Interviewer: The target is an ArsR family transcriptional regulator from Bacteria, and the sequence here may be only one domain of it.
Target sequence: MNFEKLMCGIFGKKRYELLKFLCENADENGFIMIKISEIQSALDLSKPTIIATFKFLEEKKLFRRLKNGLYQIYIKEDI
Starting nanobody, numbered sequentially along the chain: DVQLQASGGGSVQAGGSLRLSCVASQNISSLIFIGWYRQVPGSQRERVALIVRRSLIYAGSVEGRFTISRDNAKNSIYLQMNNLKPEDSAVYYCRALSGNDYWGQGTQVTVSS

Here is the predicted structure of the unmutated complex.
Amino acid sequence: MNFEKLMCGIFGKKRYELLKFLCENADENGFIMIKISEIQSALDLSKPTIIATFKFLEEKKLFRRLKNGLYQIYIKEDI
Amino acid sequence: DVQLQASGGGSVQAGGSLRLSCVASQNISSLIFIGWYRQVPGSQRERVALIVRRSLIYAGSVEGRFTISRDNAKNSIYLQMNNLKPEDSAVYYCRALSGNDYWGQGTQVTVSS
Repeated sequence: MNFEKLMCGIFGKKRYELLKFLCENADENGFIMIKISEIQSALDLSKPTIIATFKFLEEKKLFRRLKNGLYQIYIKEDI
Repeated sequence: DVQLQASGGGSVQAGGSLRLSCVASQNISSLIFIGWYRQVPGSQRERVALIVRRSLIYAGSVEGRFTISRDNAKNSIYLQMNNLKPEDSAVYYCRALSGNDYWGQGTQVTVSS
């Protein structure tokens, strides 16, 4: 599909797959309970690749690590 | 501890179908990481199809041909394999990753050209 190919072109296939996975598994408040080792096994990604993607999202203020195994996607909404 | 027993392997002609089953010794409804891997001799086990939380994850080589599913009432996970190719020949293992790493004993799939 053109959307997924475009996203893979923008972020790289590996980063796009991780972003998609995070969005699919966030609850209604953006919380995700999963260990990095589980993400590595699920997506066949290296730990450095996962951490680099987390840092990318953190720099955009879209993501934070609350503790080991607990993360949050958050989007600032100015209304 | 989770014990996993895989079954449903066999021999089939290319283009055929098989359905693998994996029965768990405990309730699987709480397991967040379950699925199927495969291994040919001399290679590492490779991911085939997983259920991880809400995500279904397929290897690119099987996407569109294989379907993973679960039946929590029967403590089972399944792999429906359609349009089988000779390169799908391998030992298929089910796996649960829940604190500890649990593997089934494997079931042989052989696809003839």
Every structure and outcome we discuss is a model's prediction, and no experiment has yet tested any of them. The first variant is R53T, in CDR2. How does it fare?

Designer: It scores far below the starting design, so Arg53 stays. In the starting model, Arg53 lies against the target's Asn25 and Met33, and its side chain hydrogen-bonds to the backbone of Met33. Thr53 keeps only a hydrogen bond to the target's Asn25. The likely reason is size: threonine is too short to replace what the long arginine side chain covers.

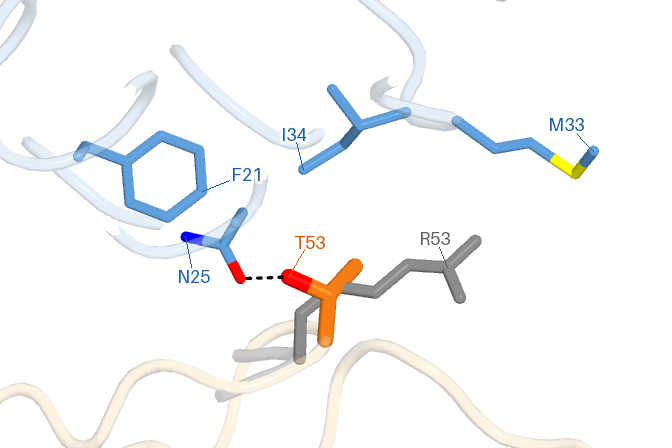
R53T close-up, with the old side chain in gray, the new one in orange and the target's Phe21, Asn25, Met33 and Ile34 in blue. Here and below, any dashes link polar atoms that lie close in one sampled model; the text follows the consensus of the predictions, so the two can differ.

Interviewer: Next is L50Y, also in CDR2, and again a single swap on the best design so far.

Designer: That swap is predicted to be badly damaging, and Leu50 is kept. Leu50 makes one modest contact, a greasy one with the target's Ala42. With Tyr50 the model can't place the two proteins together with any confidence, so there are no new contacts to read. My inference is that the larger, more polar tyrosine doesn't fit where leucine met a small alanine.

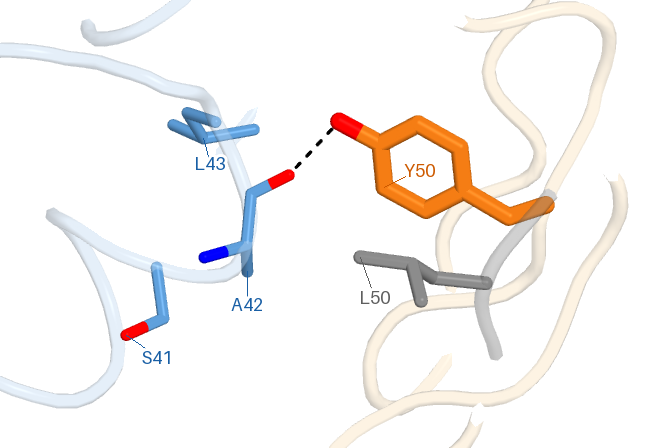
L50Y close-up, showing the target's Ser41, Ala42 and Leu43.

Interviewer: What about V52F, two positions along in the same loop?

Designer: This one ranks higher, and Phe52 is carried forward into the best design so far. Val52 touches the target's Phe21 and Ala42. Phe52 reaches both and adds Ile34, Ile39 and Leu43, nearly all of it hydrophobic surface. Around it, the binder's Arg47 gains a salt bridge with the target's Glu17, while Ser55 and Ile57 each lose their contact with the target's Phe21. A large aromatic side chain probably suits this greasy patch because it covers more of it than valine can.

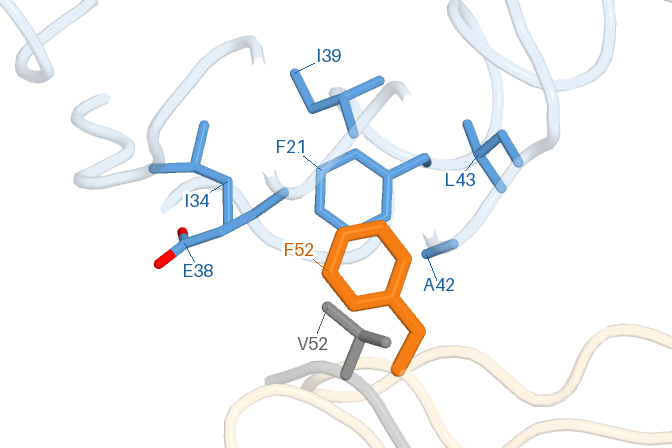
V52F close-up, showing the target's Phe21, Ile34, Glu38, Ile39, Ala42 and Leu43.

Interviewer: With Phe52 in place, take R95Y, in CDR3.

Designer: Predicted affinity falls sharply, so Arg95 remains. That is hard to read from the interface, because Arg95 only grazes the target's Ser41 beforehand. With Tyr95 the model loses confidence in how the partners dock. The contacts don't explain so large a drop; all they show is that a residue with little visible contact can still matter to the prediction.

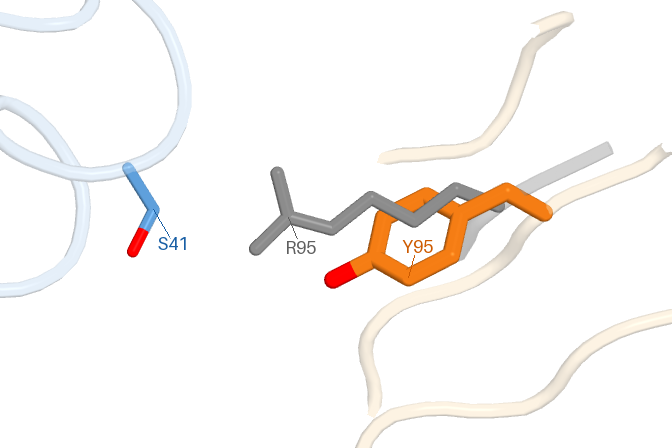
R95Y close-up, showing the target's Ser41.

Interviewer: And I32V, in CDR1?

Designer: It makes essentially no difference. Ile32 rests against the target's Glu38, and Val32 does the same. The two side chains are both branched and hydrophobic, differing by a single carbon, so it is reasonable that the swap is tolerated. With nothing gained, the best design so far keeps Ile32.

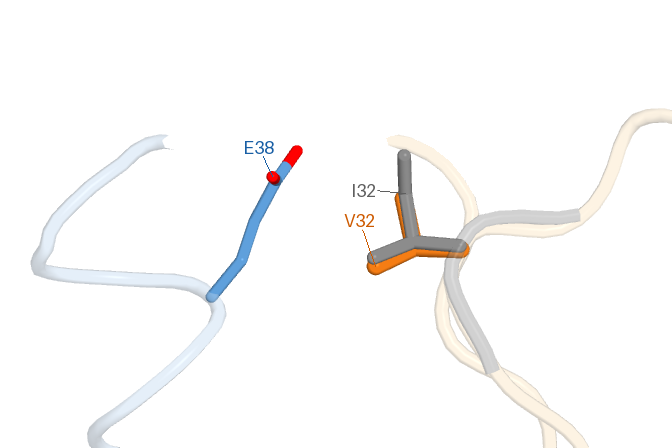
I32V close-up, showing the target's Glu38.

Interviewer: Back to position 52, where the best design so far has phenylalanine. The variant is F52L.

Designer: It scores below the best design so far, a plain loss though not a collapse, and Phe52 stays. Leu52 still covers the target's Phe21, Ala42 and Leu43 but gives up Ile34 and Ile39. The neighboring Arg53 also loses its contact with the target's Ile34 and its salt bridge with Glu38. Leucine is greasy enough for the patch, but it is probably too small to span all of it.

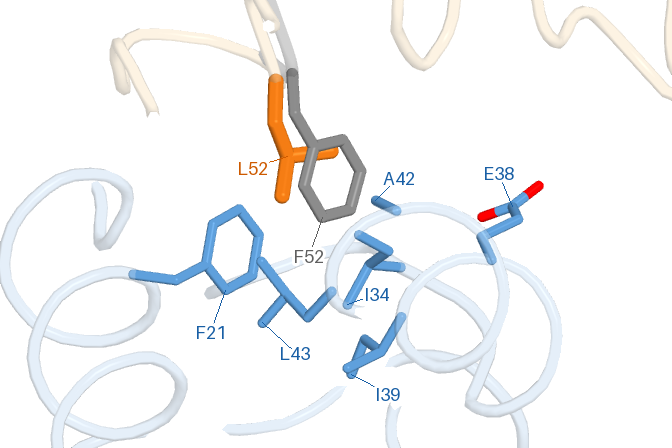
F52L close-up, showing the target's Phe21, Ile34, Glu38, Ile39, Ala42 and Leu43.

Interviewer: Position 50 again, this time L50F.

Designer: Far lower in the ranking, and Leu50 holds its place. Its contact with the target's Ala42 is replaced by a complex the model can't dock with confidence. Phenylalanine is fully hydrophobic, so polarity can't be the whole story at this position. Bulk is the simpler inference, since both aromatic replacements are larger than leucine.

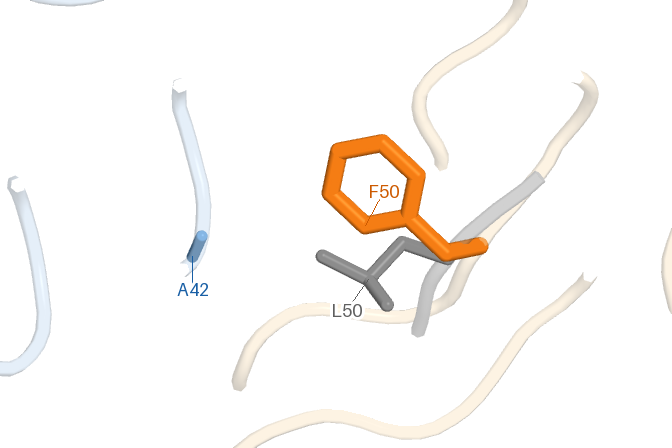
L50F close-up, showing the target's Ala42.

Interviewer: Now S55H, at the far end of CDR2.

Designer: Strongly damaging, by the prediction, so Ser55 is retained. Its small side chain hydrogen-bonds to the target's Glu24 and Asn25. With His55 no reliable arrangement of the complex emerges. Histidine can also form hydrogen bonds, so the likelier problem is its size at a spot where a compact polar group already fits.

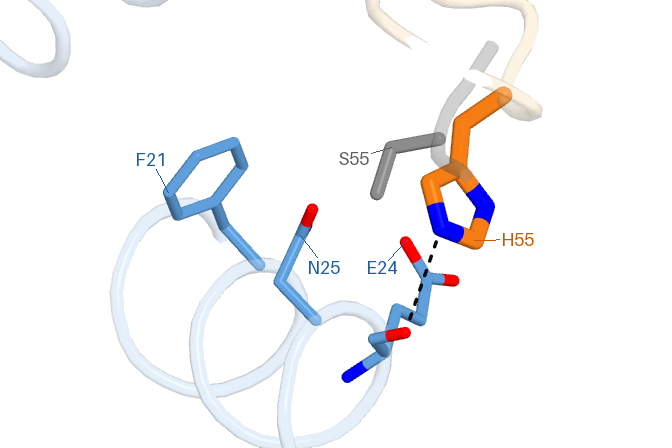
S55H close-up, showing the target's Phe21, Glu24 and Asn25.

Interviewer: L50W puts the largest natural side chain at position 50. What happens?

Designer: The variant ranks far below the best design so far, which keeps Leu50. As with the other swaps here, the contact with the target's Ala42 gives way to a docking the model doesn't trust. Tryptophan is bulkier still, which is consistent with a limit on size at this position, though without a dependable model that remains an inference.

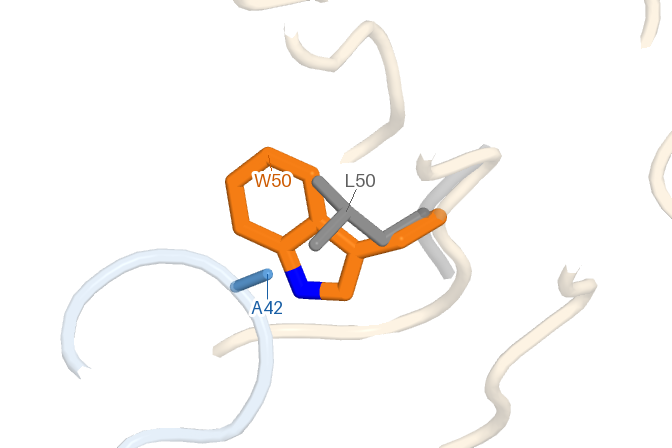
L50W close-up, showing the target's Ala42.

Interviewer: And F52P?

Designer: A large drop, and Phe52 stays. Phe52 covers the target's Phe21, Ile34, Ile39, Ala42 and Leu43; with Pro52 the model offers no dependable complex at all. Proline is smaller, has no aromatic ring and stiffens the backbone, so it probably can't stand in for phenylalanine on this surface.

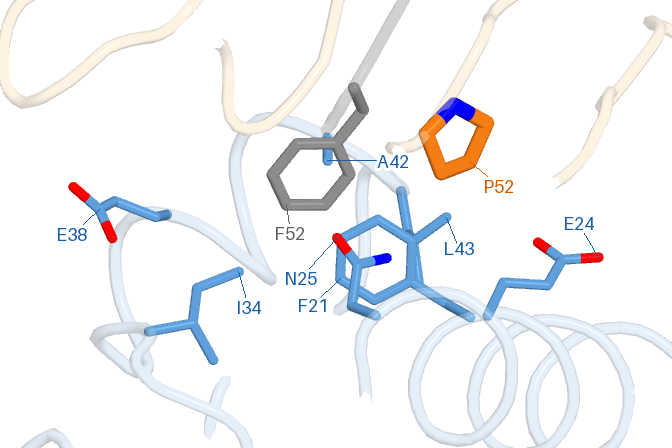
F52P close-up, showing the target's Phe21, Glu24, Asn25, Ile34, Glu38, Ala42 and Leu43.

Interviewer: Then F33Y, in CDR1, which adds just a hydroxyl group to the ring.

Designer: It scores below the best design so far, so Phe33 is kept. The contacts alone would suggest otherwise: Tyr33 still lies against the target's Ser41 and Ala42, and it gains a hydrogen bond to Ser41. Perhaps the added polar group costs more to bury than that bond returns, but the contacts don't show it. An extra hydrogen bond isn't automatically a gain.

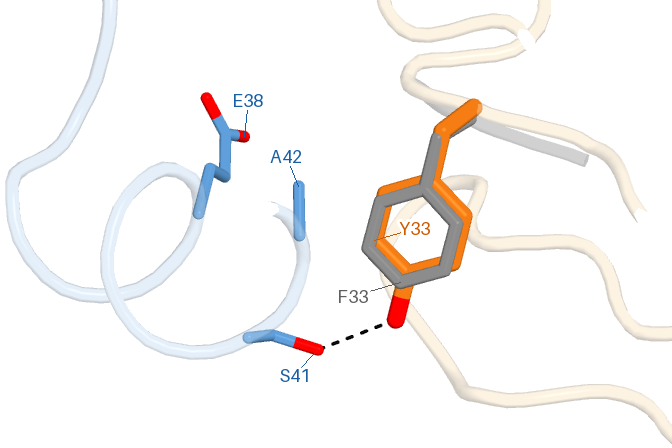
F33Y close-up, showing the target's Glu38, Ser41 and Ala42.

Interviewer: Position 32 returns with I32L.

Designer: Predicted affinity falls, clearly but not drastically, and Ile32 remains. Leu32 still touches the target's Glu38, so the direct contact survives. The changes are nearby: Arg53 lets go of the target's Ile34, Leu97 lets go of Glu38, and Arg54 picks up a side-chain hydrogen bond to the backbone of Glu24. Leucine has the same number of atoms as isoleucine but branches differently, and that difference in shape may be what disturbs the neighbors.

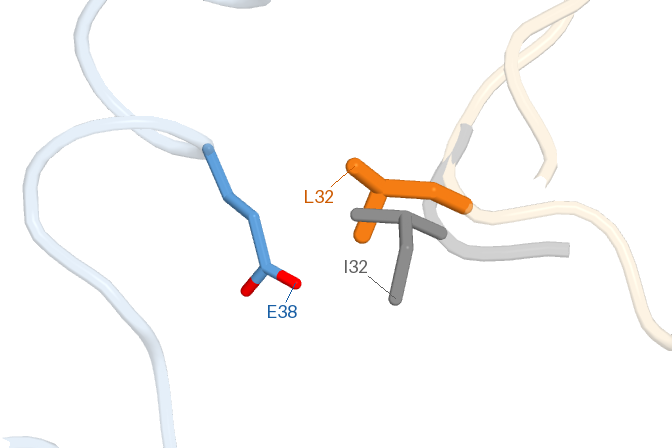
I32L close-up, showing the target's Glu38.

Interviewer: F52Y keeps the aromatic ring at position 52 and adds a hydroxyl. How does it compare?

Designer: Much worse, so Phe52 stays. The model goes from a broad set of contacts, with the target's Phe21, Ile34, Ile39, Ala42 and Leu43, to no confident docking. Since the ring is still there, the hydroxyl is the obvious suspect: a polar group is probably unwelcome against so hydrophobic a patch.

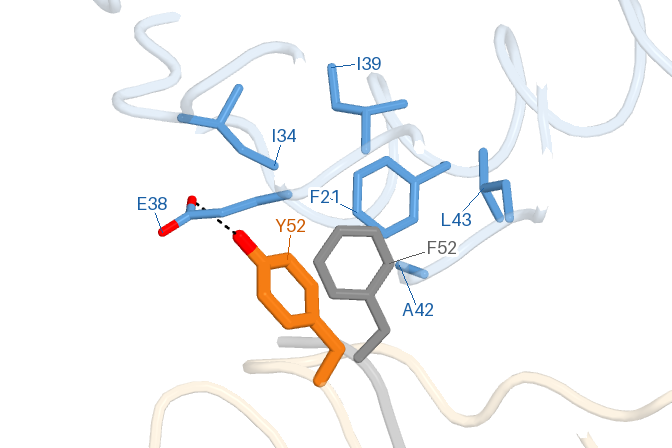
F52Y close-up, showing the target's Phe21, Ile34, Glu38, Ile39, Ala42 and Leu43.

Interviewer: R53Y is next, beside it.

Designer: Another steep fall, and Arg53 is retained. In the best design so far, Arg53 touches the target's Phe21 and Ile34, hydrogen-bonds to the backbone of Met33 and forms a salt bridge with Glu38. Tyr53 keeps all of that except the salt bridge, and it adds contact with Asn25, while Phe52 gains contact with Glu38. Losing the positive charge may contribute, but with so much preserved, the contacts don't account for the size of the drop.

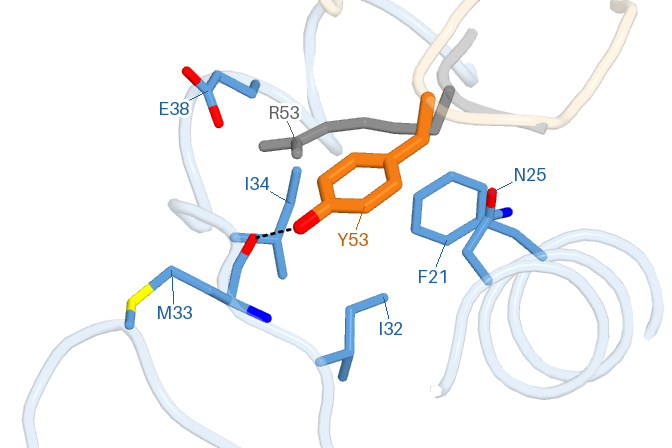
R53Y close-up, showing the target's Phe21, Asn25, Ile32, Met33, Ile34 and Glu38.

Interviewer: Over to CDR3 for L97Y.

Designer: This variant ranks higher, and Tyr97 joins Phe52 in the best design so far. Leu97 leans on the target's Glu38, a charged residue that offers a greasy side chain little. Tyr97 sits against the target's Ser41 instead and hydrogen-bonds to it. Nearby, Arg95 gains a side-chain hydrogen bond to the backbone of Ser41 and Phe52 now touches Glu38, while Ile57 loses its contact with Leu43. The likely benefit is polarity, a hydroxyl-bearing ring facing a serine.

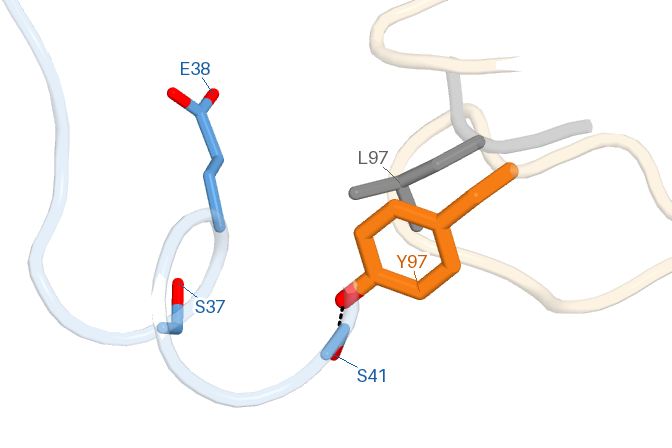
L97Y close-up, showing the target's Ser37, Glu38 and Ser41.

Interviewer: Ile57, at the end of CDR2, has just lost a contact. The variant there is I57F.

Designer: Predicted to be advantageous, so Phe57 is carried forward too. Ile57 makes only marginal contact with the target's Glu17 and Leu43 by this stage. Phe57 lies firmly against both, plus Lys20 and Phe21, and the backbone of neighboring Leu56 gains a hydrogen bond to Lys20. There are costs: Arg47 loses a hydrogen bond to the backbone of Leu43, Phe52 loses Glu38 and Arg53 loses Ile34. The larger aromatic surface probably outweighs them.

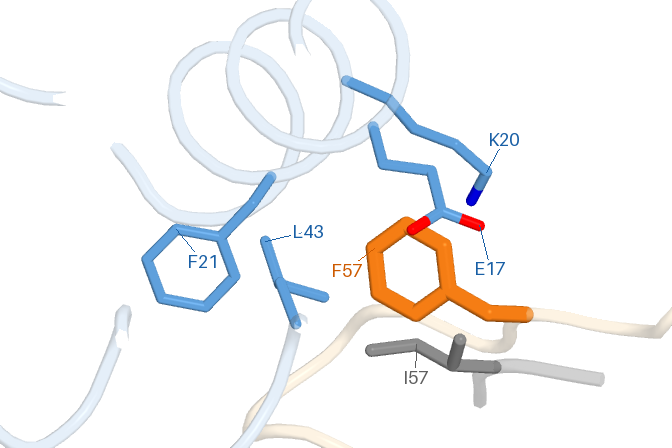
I57F close-up, showing the target's Glu17, Lys20, Phe21 and Leu43.

Interviewer: On that design, what does R53M do?

Designer: It comes out level with the best design so far, which keeps Arg53. Met53 still covers the target's Phe21 and Asn25 but loses the hydrogen bond to the backbone of Met33. Elsewhere, Tyr97 gains contact with Glu38. Methionine is long and flexible like arginine but uncharged, so reach may matter more here than charge, at least in this version of the interface.

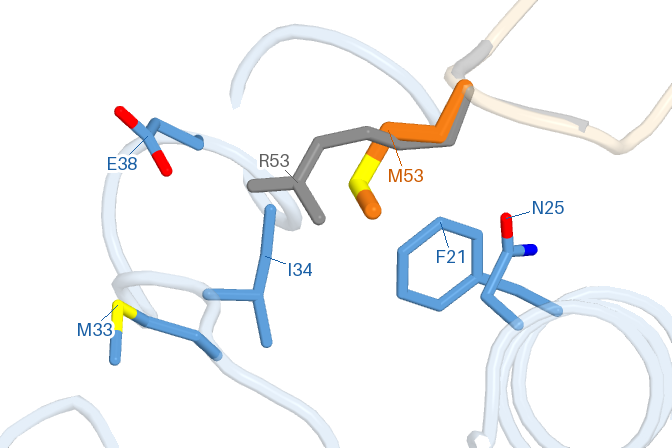
R53M close-up, showing the target's Phe21, Asn25, Met33, Ile34 and Glu38.

Interviewer: And R54A, right beside it?

Designer: Tolerated, with no real change in rank, so Arg54 simply stays. Its side chain touches the target's Asn25 and hydrogen-bonds to the backbone of Ala26, and both contacts disappear with alanine. What survives is the hydrogen bond from the binder's own backbone at position 54 to Asn25. That bond doesn't depend on the side chain, which may be why the loss costs so little.

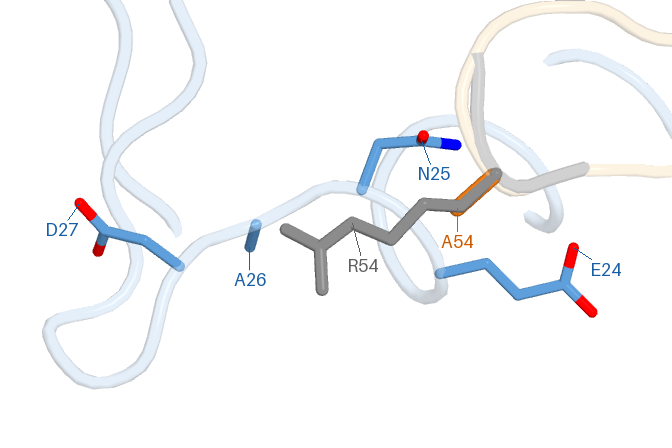
R54A close-up, showing the target's Glu24, Asn25, Ala26 and Asp27.

Interviewer: F57K swaps the aromatic ring at position 57 for a positive charge. The outcome?

Designer: It ranks far below the best design so far, and Phe57 stays. Lys57 holds on to the target's Leu43 but loses Glu17, Lys20 and Phe21, and the backbone hydrogen bond from Leu56 to Lys20 goes as well. Arg53 regains a salt bridge with Glu38, which doesn't rescue the variant. The plain inference is that lysine can't replace the ring's hydrophobic contact.

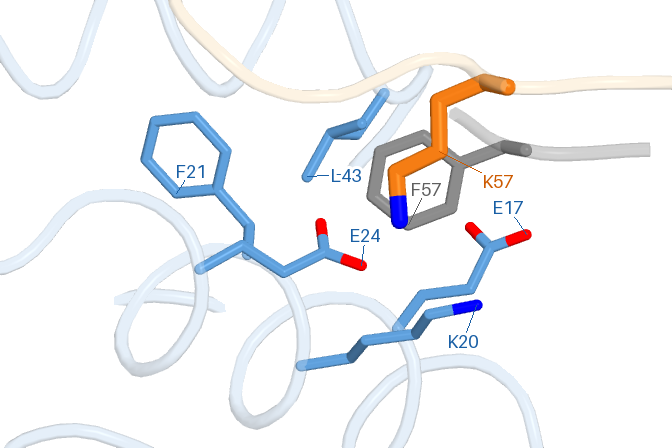
F57K close-up, showing the target's Glu17, Lys20, Phe21, Glu24 and Leu43.

Interviewer: Which design stands at the end, then?

Designer: The one carrying V52F + L97Y + I57F, which is predicted to rank far above the starting nanobody.
Final design: DVQLQASGGGSVQAGGSLRLSCVASQNISSLIFIGWYRQVPGSQRERVALIFRRSLFYAGSVEGRFTISRDNAKNSIYLQMNNLKPEDSAVYYCRAYSGNDYWGQGTQVTVSS

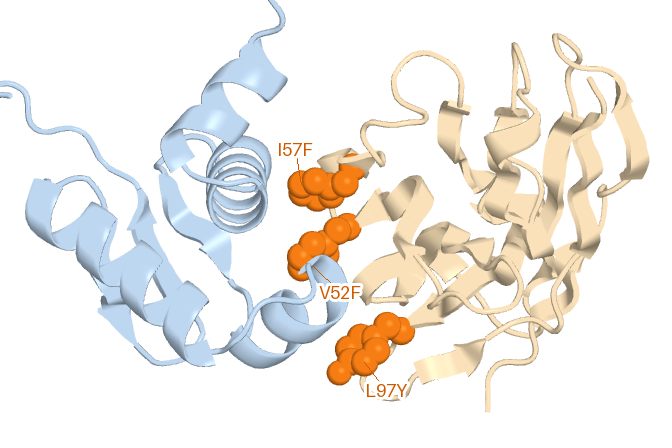
The whole final complex, with the target in pale blue, the binder in pale orange and the side chains that differ from the start as orange spheres.

Interviewer: What does this target want from a binder?

Designer: The predictions favor broad aromatic contact from CDR2. Position 52 wants phenylalanine, to cover the hydrophobic patch formed by the target's Phe21, Ile34, Ile39, Ala42 and Leu43. Valine and leucine score lower there, and tyrosine and proline much lower. Position 57 also favors phenylalanine, over both isoleucine and lysine.

Interviewer: And the positions around those two?

Designer: Position 50 should stay leucine, since all three larger aromatics fail beside the target's Ala42. Position 55 favors a small serine near Glu24 and Asn25 over histidine. Position 53 seems to want a long, flexible side chain: arginine and methionine score alike in the later design, while threonine and tyrosine do badly in earlier ones. At position 54 the side chain looks dispensable.

Interviewer: What about the other two loops?

Designer: In CDR1, phenylalanine is preferred at 33, and isoleucine or valine over leucine at 32. In CDR3, tyrosine at 97 suits the target's Ser41, and Arg95 is best left alone, though its contacts don't fully say why. One loose end is the binder's Glu63, which sits near the target's Glu4, two like charges that no variant here addresses. The things to avoid are extra bulk at 50 and 55, a hydroxyl at 33 or 52, and the assumption that one more hydrogen bond always helps.